Our target is a DUF4468 domain-containing protein from Flavobacteriales. The site we are looking at is a stretch of beta strands and their neighbouring loops. The strands offer a mix of hydrophobic and polar side chains, while the loops carry many charged ones, most of them acidic.

Here is the target's sequence: MKKLFLILLLGVSQLSLAQNHKIVTLLNKQLQKEMTHFYDDEERKNFIVTEAFRIDENNILHFGYTIKSYDGGKINVYSKIPLNKIINIGRDHNIYFETLDNDVTETQTHYEKNGNILKKKSEQTHLFSTEINKESYPHRFMKQMDKALKKAGYDIECSY

And here is our starting design, a minibinder of 63 residues: MARATLFVRVRTPDGETSPARLDVPEDAIDAVIQRIAREHPDADVFFRAIGEGFYRYVYIRRR

The predicted pose of the binder on its target:
């Protein structure tokens, strides 16, 4: 009895790790591909990934990037989203994950030219931006993400 | 006066423009956004503004 229960728990844990690995692999691969192939894009020239997509032990997705202004200022944006709070995958310009109750923690760190922190603030918001925006029709990446999140057991919609 | 960098993308049925980079006074950001949106009434327009101590993004959907 205890051994069978332990085997089931181990099996569920391994499936969860495999699904989390697929989710972060899809995100990181697509973003890296976009950064590689569109390096001469004015926005991408000033865009640096500071924290690649990763899912922690509490199933929270983390992502961070920096955008530079040409006057020497820059901002780091660091976003966290619990995967079980995602209700929708959508796109306006960037592909985003949407939550109902502002479940996204977004931390902005503003830097001076010399690299010192000017200010840092955190807020709760409803959209997690992936910064993925070069996907062409017919929504191949969004379909892959929809499938991966549903296979991981998340009850989501996808707005093409 | 404080200045901001404004990145602009325009998406039409014919495709998406390369982002333009603009250097504007912070107090002119809203006027510049409205001007560009007015110039592209049939497009979705995305703006990202970065200035001293602030960060904004604005999405204007076509009508």

Nothing here is measured: the structures are predicted, and each change's effect is inferred from how the model rates the interface. Every design is made from the best one so far, which we call the current lead, and the changes are always in the binder.

## Design 1: Thr5→Arg

We begin in the first strand with Thr5→Arg, and predicted affinity decreases. The threonine rests against the target's Ser69 and hydrogen bonds to the backbone of its Tyr70. With arginine, the model cannot place the binder reliably. A long, charged side chain probably fits poorly where a short one reaches the target's backbone. The starting design remains the current lead.

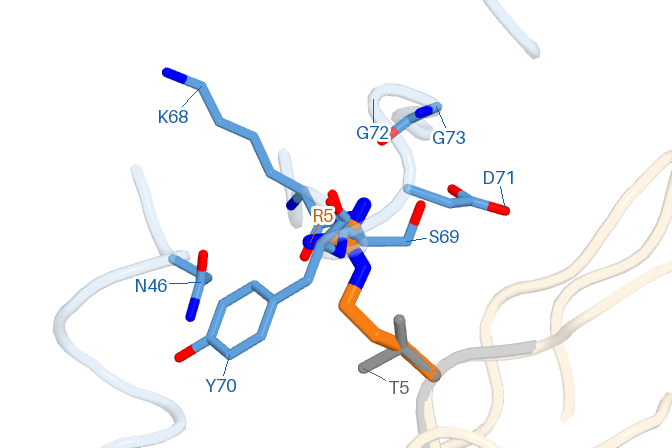
Thr5→Arg is laid onto the earlier pose near the target's Ser69 and Tyr70, with the old side chain in gray, the new one in orange and target residues in blue. The close-ups each come from a single predicted structure, whose polar contacts are dashed; some don't hold up in repeat predictions, and the text doesn't count them.

## Design 2: Glu52→Pro

Next comes a loop change, Glu52→Pro, which scores above the current lead. The glutamate only grazes the target's Leu118, and the proline just brushes that residue and Asp71, so contacts explain little. Proline may stiffen the loop in a useful shape, or it may help to shed a negative charge near an acidic surface. We carry Pro52 forward.

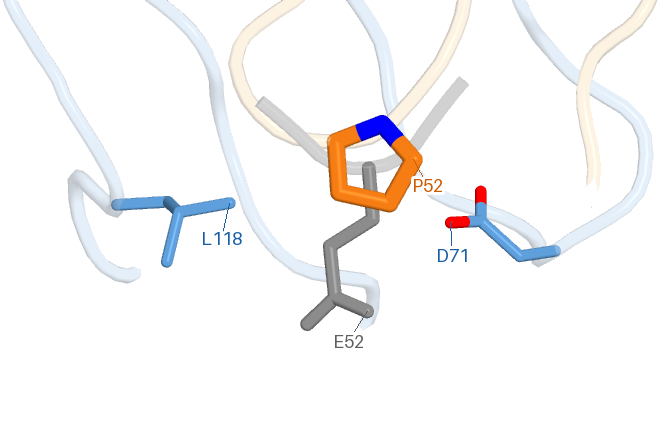
Glu52→Pro is shown with the target's Asp71 and Leu118.

## Design 3: Gly51→Tyr

One residue earlier, in the third strand, Gly51→Tyr is computed to be unfavorable. The glycine makes only glancing contact with the target's His110, and the tyrosine version has no dependable binding position. Perhaps the entrance to the loop needs glycine's small size or backbone freedom. We keep the glycine.

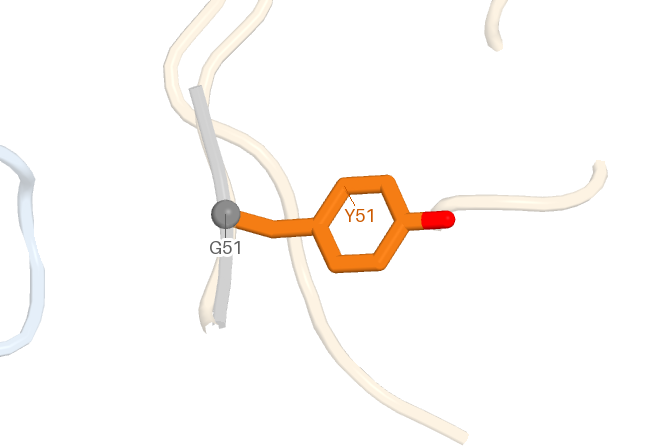
Gly51→Tyr is shown with no target residue near enough to draw.

## Design 4: Arg48→Gly

With Arg48→Gly, also in the third strand, predicted affinity decreases sharply. The arginine forms salt bridges with the target's Glu43 and Glu131 and lies against its Ile67. Glycine has no side chain to do any of this, and the model no longer settles on a complex. The lost charge pairing is a likely cause, although glycine may also loosen the strand.

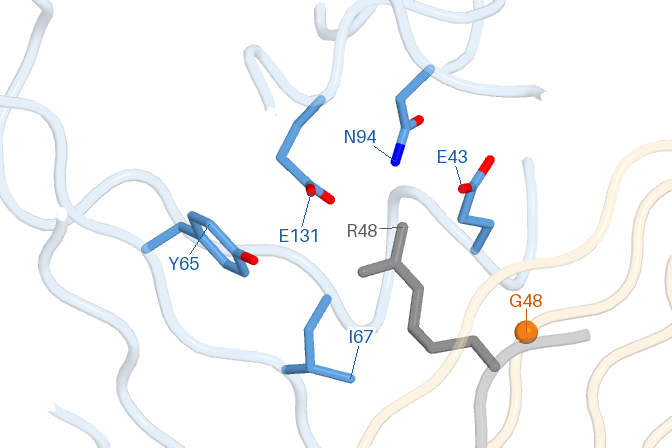
Arg48→Gly appears beside the target's Glu43, Ile67 and Glu131.

## Design 5: Arg9→Trp and Tyr55→Arg

Now we take two changes together, Arg9→Trp in the first strand and Tyr55→Arg in the fourth, and the design is predicted to bind more weakly. At position 9, tryptophan still touches the target's His93 and Glu43, but the salt bridges to Asp41 and Glu43 are gone. At position 55, arginine keeps the hydrogen bond to the target's Tyr65 and adds a salt bridge to Glu106, while losing contact with Val77. The binder's Phe7 also comes away from the target's Glu42 and Asn46. We cannot divide the blame, but notice that a new salt bridge does not guarantee a net gain.

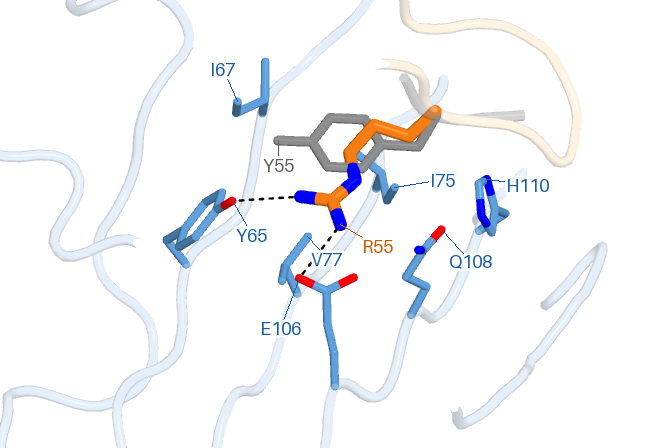
Tyr55→Arg is drawn among the target's Tyr65, Ile75, Val77 and Glu106.

## Design 6: Arg21→Trp and Arg48→Ser

The pair Arg21→Trp and Arg48→Ser scores far below the current lead. The binder's Arg21, in the second strand, makes a salt bridge with the target's Glu42 and lies against its Tyr70. So this design removes two positive charges that face glutamates, and its placement becomes uncertain. Given Design 4, losing Arg48 might be enough by itself.

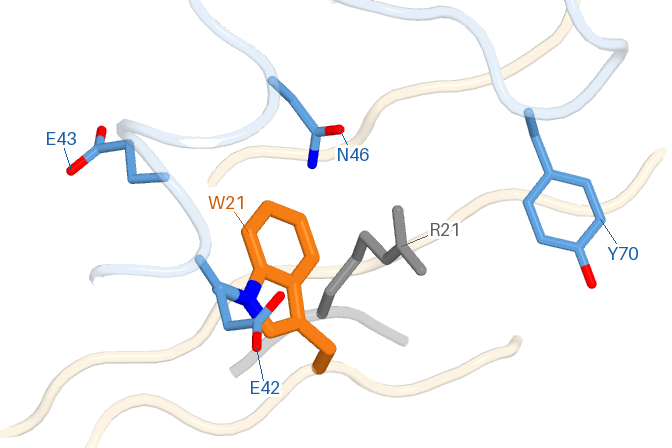
Arg21→Trp is shown near the target's Glu42 and Tyr70.

## Design 7: Arg48→Asp and Phe54→Thr

Combining Arg48→Asp with Phe54→Thr makes the design much less likely to bind, by the model. No trustworthy complex emerges. Aspartate would put a negative charge by the target's Glu43 and Glu131, where we would expect repulsion. The binder's Phe54, in the fourth strand, hydrogen bonds to the target's His110 through its backbone. Threonine could in principle do the same, but its effect is not isolated here.

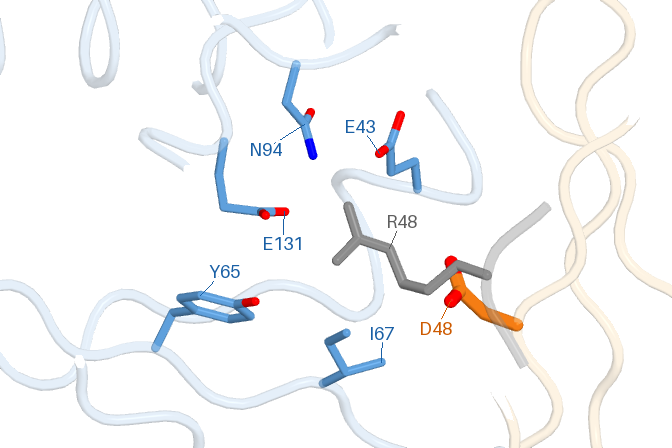
Arg48→Asp is drawn with the target's Glu43, Ile67 and Glu131.

## Design 8: Thr5→Arg and Pro19→Ala

Thr5→Arg returns alongside Pro19→Ala, and predicted affinity falls steeply. In the current lead, Thr5 touches the target's Ser69 and Tyr70, while the loop residue Pro19 sits against the target's Asp41 and Glu43. The model is unsure where the altered binder belongs. Arginine at position 5 is already unfavorable in Design 1, and losing proline's rigid ring may add to the cost.

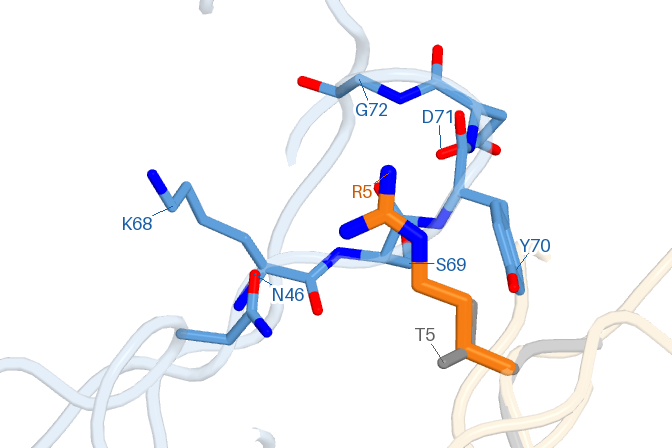
Thr5→Arg is overlaid on the earlier pose, near the target's Ser69 and Tyr70.

## Design 9: Leu22→Ile and Arg48→Ser

Leu22→Ile with Arg48→Ser is computed to be strongly unfavorable. The binder's Leu22, in the second strand, hardly reaches the target's Tyr70, and isoleucine is chemically similar. We have no reliable complex to inspect, but suspicion falls on the serine, which cannot replace the salt bridges of Arg48.

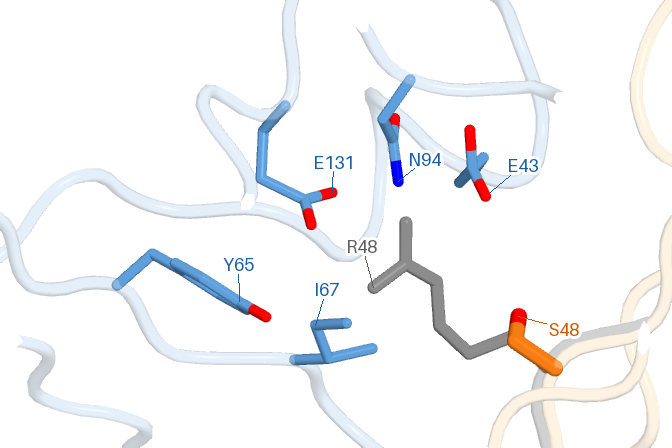
Arg48→Ser is laid onto the earlier pose beside the target's Glu43, Ile67 and Glu131.

## Design 10: Arg21→Phe

On its own, Arg21→Phe scores below the current lead. Phenylalanine still lies against the target's Glu42 and Tyr70, but the salt bridge to the first and the backbone hydrogen bond to the second disappear. The binder's Thr5 and Phe7 lose some packing too. At this stage, then, the polar interactions seem to supply something that a ring does not.

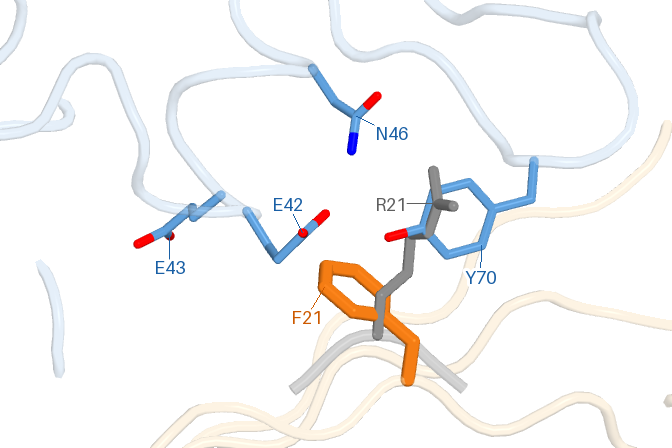
Arg21→Phe appears with the target's Glu42, Asn46 and Tyr70.

## Design 11: Phe46→Glu and Tyr59→Arg

With Phe46→Glu in the third strand and Tyr59→Arg in the fourth, the design is predicted to bind far more weakly. The original rings cover adjacent residues of a target loop, Phe46 against His93 and Tyr59 against Asp92. You might expect arginine to pair with that aspartate, but the model finds no convincing arrangement. This loop may prefer aromatic partners, though either change could be responsible.

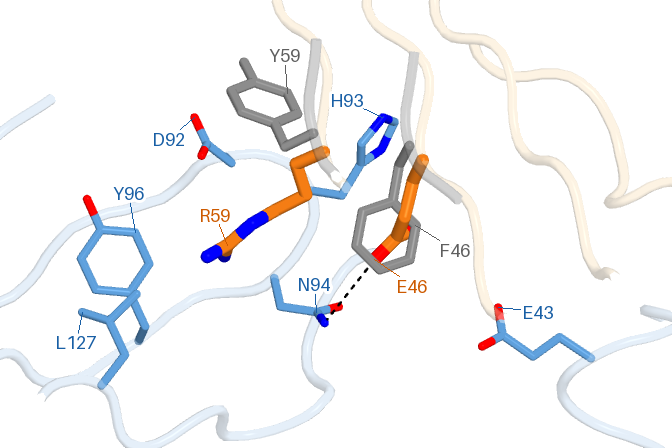
Phe46→Glu and Tyr59→Arg are shown around the target's Asp92, His93 and Asn94.

## Design 12: Phe7→Tyr and Arg11→Lys

Here we make Phe7→Tyr in the first strand and Arg11→Lys in the following loop, and predicted affinity increases. Tyrosine stays against the target's Glu42 and Glu43 but gives up Asn46 and Ile67. Lysine loses arginine's hydrogen bond to the backbone of the target's Asp92 and, in this structure, avoids its close approach to the like-charged Arg91.

Contacts around the target's Tyr70 also shift. The binder's Arg3 gains a backbone hydrogen bond to it and Pro52 settles against it, while Thr5 loses its hydrogen bond and Arg21 its packing there. A more polar ring beside the glutamates, or less repulsion, might explain the gain, but we cannot credit either change alone. Both go into the current lead.

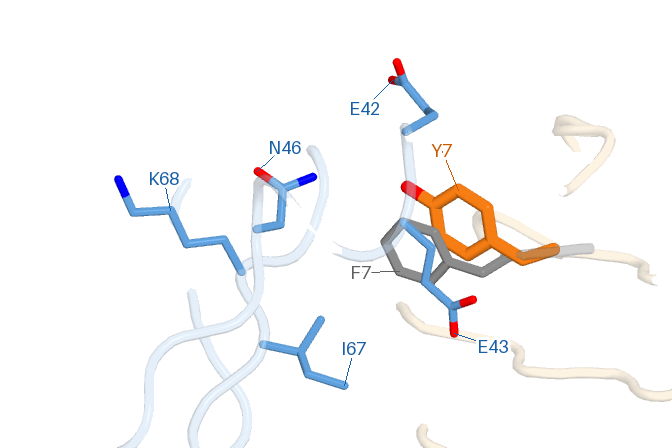
Phe7→Tyr is drawn beside the target's Glu42, Glu43, Asn46 and Ile67.

## Design 13: Glu16→Phe

After the loop change Glu16→Phe, the design is predicted to bind more tightly. Glutamate hydrogen bonds to the target's His93, whereas phenylalanine lays a ring against it. Elsewhere, the binder's Gly53 gains a backbone hydrogen bond to the target's His110, and its Tyr55 gains packing against the target's Tyr65. Aromatic contact plausibly suits the histidine, and dropping another negative charge may help as well. We carry Phe16 forward.

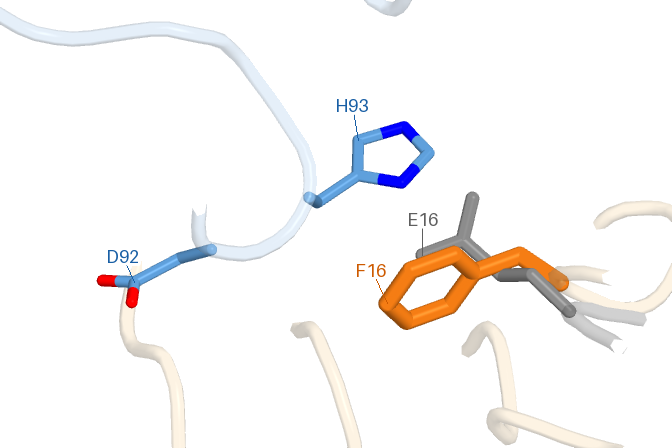
Glu16→Phe is shown with the target's Asp92 and His93.

## Design 14: Phe16→Glu and Tyr55→Leu

Phe16→Glu together with Tyr55→Leu scores far below the current lead. The restored glutamate scarcely meets the target's His93. Leucine keeps contact with the target's Ile75 and Gln108, but loses the hydrogen bond to Tyr65 and the packing against Tyr65, Ile67 and Val77. The drop is larger than the gain in Design 13, which suggests that tyrosine's reach and hydroxyl matter too.

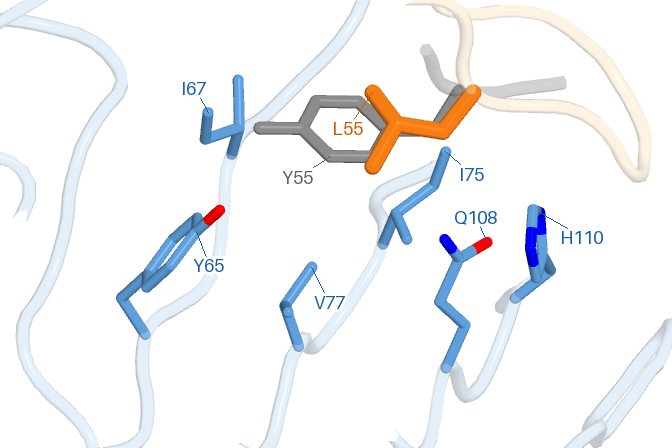
Tyr55→Leu appears among the target's Tyr65, Ile67, Ile75, Val77 and Gln108.

## Design 15: Arg48→Trp

Arg48→Trp brings a large decrease in predicted affinity. In the current lead, the arginine bridges the target's Glu43 and Glu131, despite sitting near its positively charged Arg44. Tryptophan would remove that repulsion, but also both salt bridges, and the binder's position becomes unclear. Bulk apparently cannot stand in for charge.

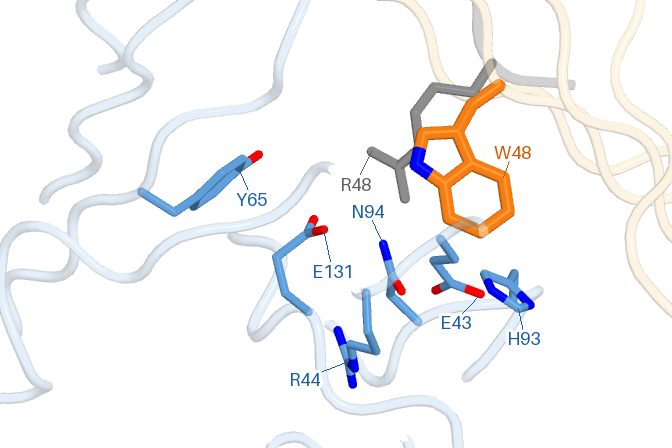
Arg48→Trp is drawn with the target's Glu43, Arg44 and Glu131.

## Design 16: Tyr57→Met

In the fourth strand, Tyr57→Met leaves the design much less likely to bind, according to the model. The tyrosine rests against the target's Ser129, and with methionine no well-defined complex is predicted. That modest contact hardly explains so large an effect. The ring may also brace the binder's own sheet in a way a flexible chain cannot.

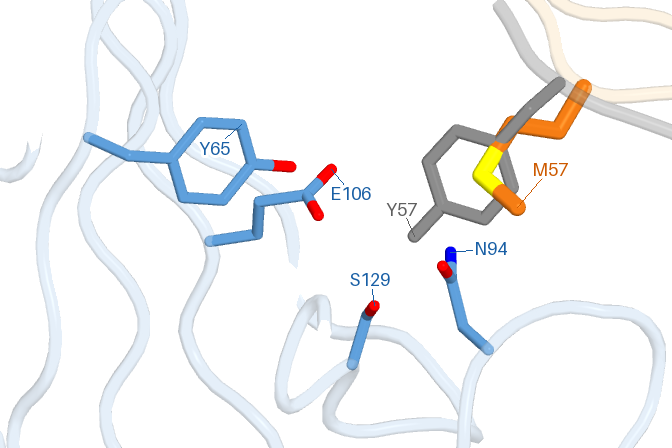
Tyr57→Met is shown near the target's Tyr65, Asn94 and Ser129.

## Design 17: Arg48→Tyr

Arg48→Tyr is computed to be highly unfavorable. Tyrosine can donate a hydrogen bond, but it offers the target's Glu43 and Glu131 no positive charge, and again the model cannot seat the binder with any certainty. Every replacement we have seen here lacks that charge, which makes its loss the simplest explanation.

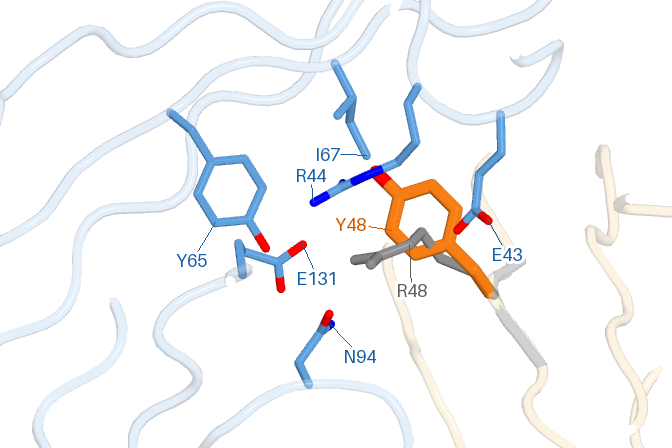
Arg48→Tyr is overlaid on the earlier pose beside the target's Glu43, Arg44 and Glu131.

## What this target wants

The best design overall is Design 13, which carries Phe7→Tyr, Arg11→Lys, Glu16→Phe and Glu52→Pro. It scores far above the start, and the model is confident of its interface.

Here is its sequence: MARATLYVRVKTPDGFTSPARLDVPEDAIDAVIQRIAREHPDADVFFRAIGPGFYRYVYIRRR

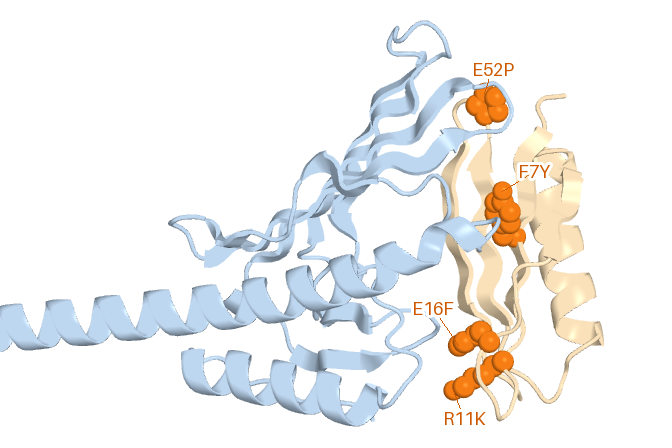
The whole final complex has the target in pale blue, the binder in pale orange and the side chains that differ from the start as orange spheres.

So what do the predictions favor? First, they favor positive charge facing the target's acidic loops. The clearest case is the binder's Arg48, paired with the target's Glu43 and Glu131. The binder's Arg9 similarly pairs with Asp41 and Glu43, although it is never changed alone.

Second, they favor aromatic side chains across the binding face. The binder's Phe16, Phe46 and Tyr59 gather around the target's His93, and its Tyr57 covers the target's Ser129. Its Tyr55 hydrogen bonds to the target's Tyr65 while lying across Ile67, Ile75 and Val77. Single changes support the rings at 16 and 57, while the case for the others rests on paired changes, as does the case for Tyr7 and Lys11.

Third, they favor glycine at binder position 51 and proline at 52, possibly to shape the turn where the backbone of Gly53 and Phe54 hydrogen bonds to the target's His110.

As for what to avoid, results on earlier leads argue against arginine at binder position 5, tyrosine at 51 and phenylalanine at 21. The predictions also disfavor swapping the rings at 46 and 59 for charged residues and, most consistently of all, giving up the arginine at 48.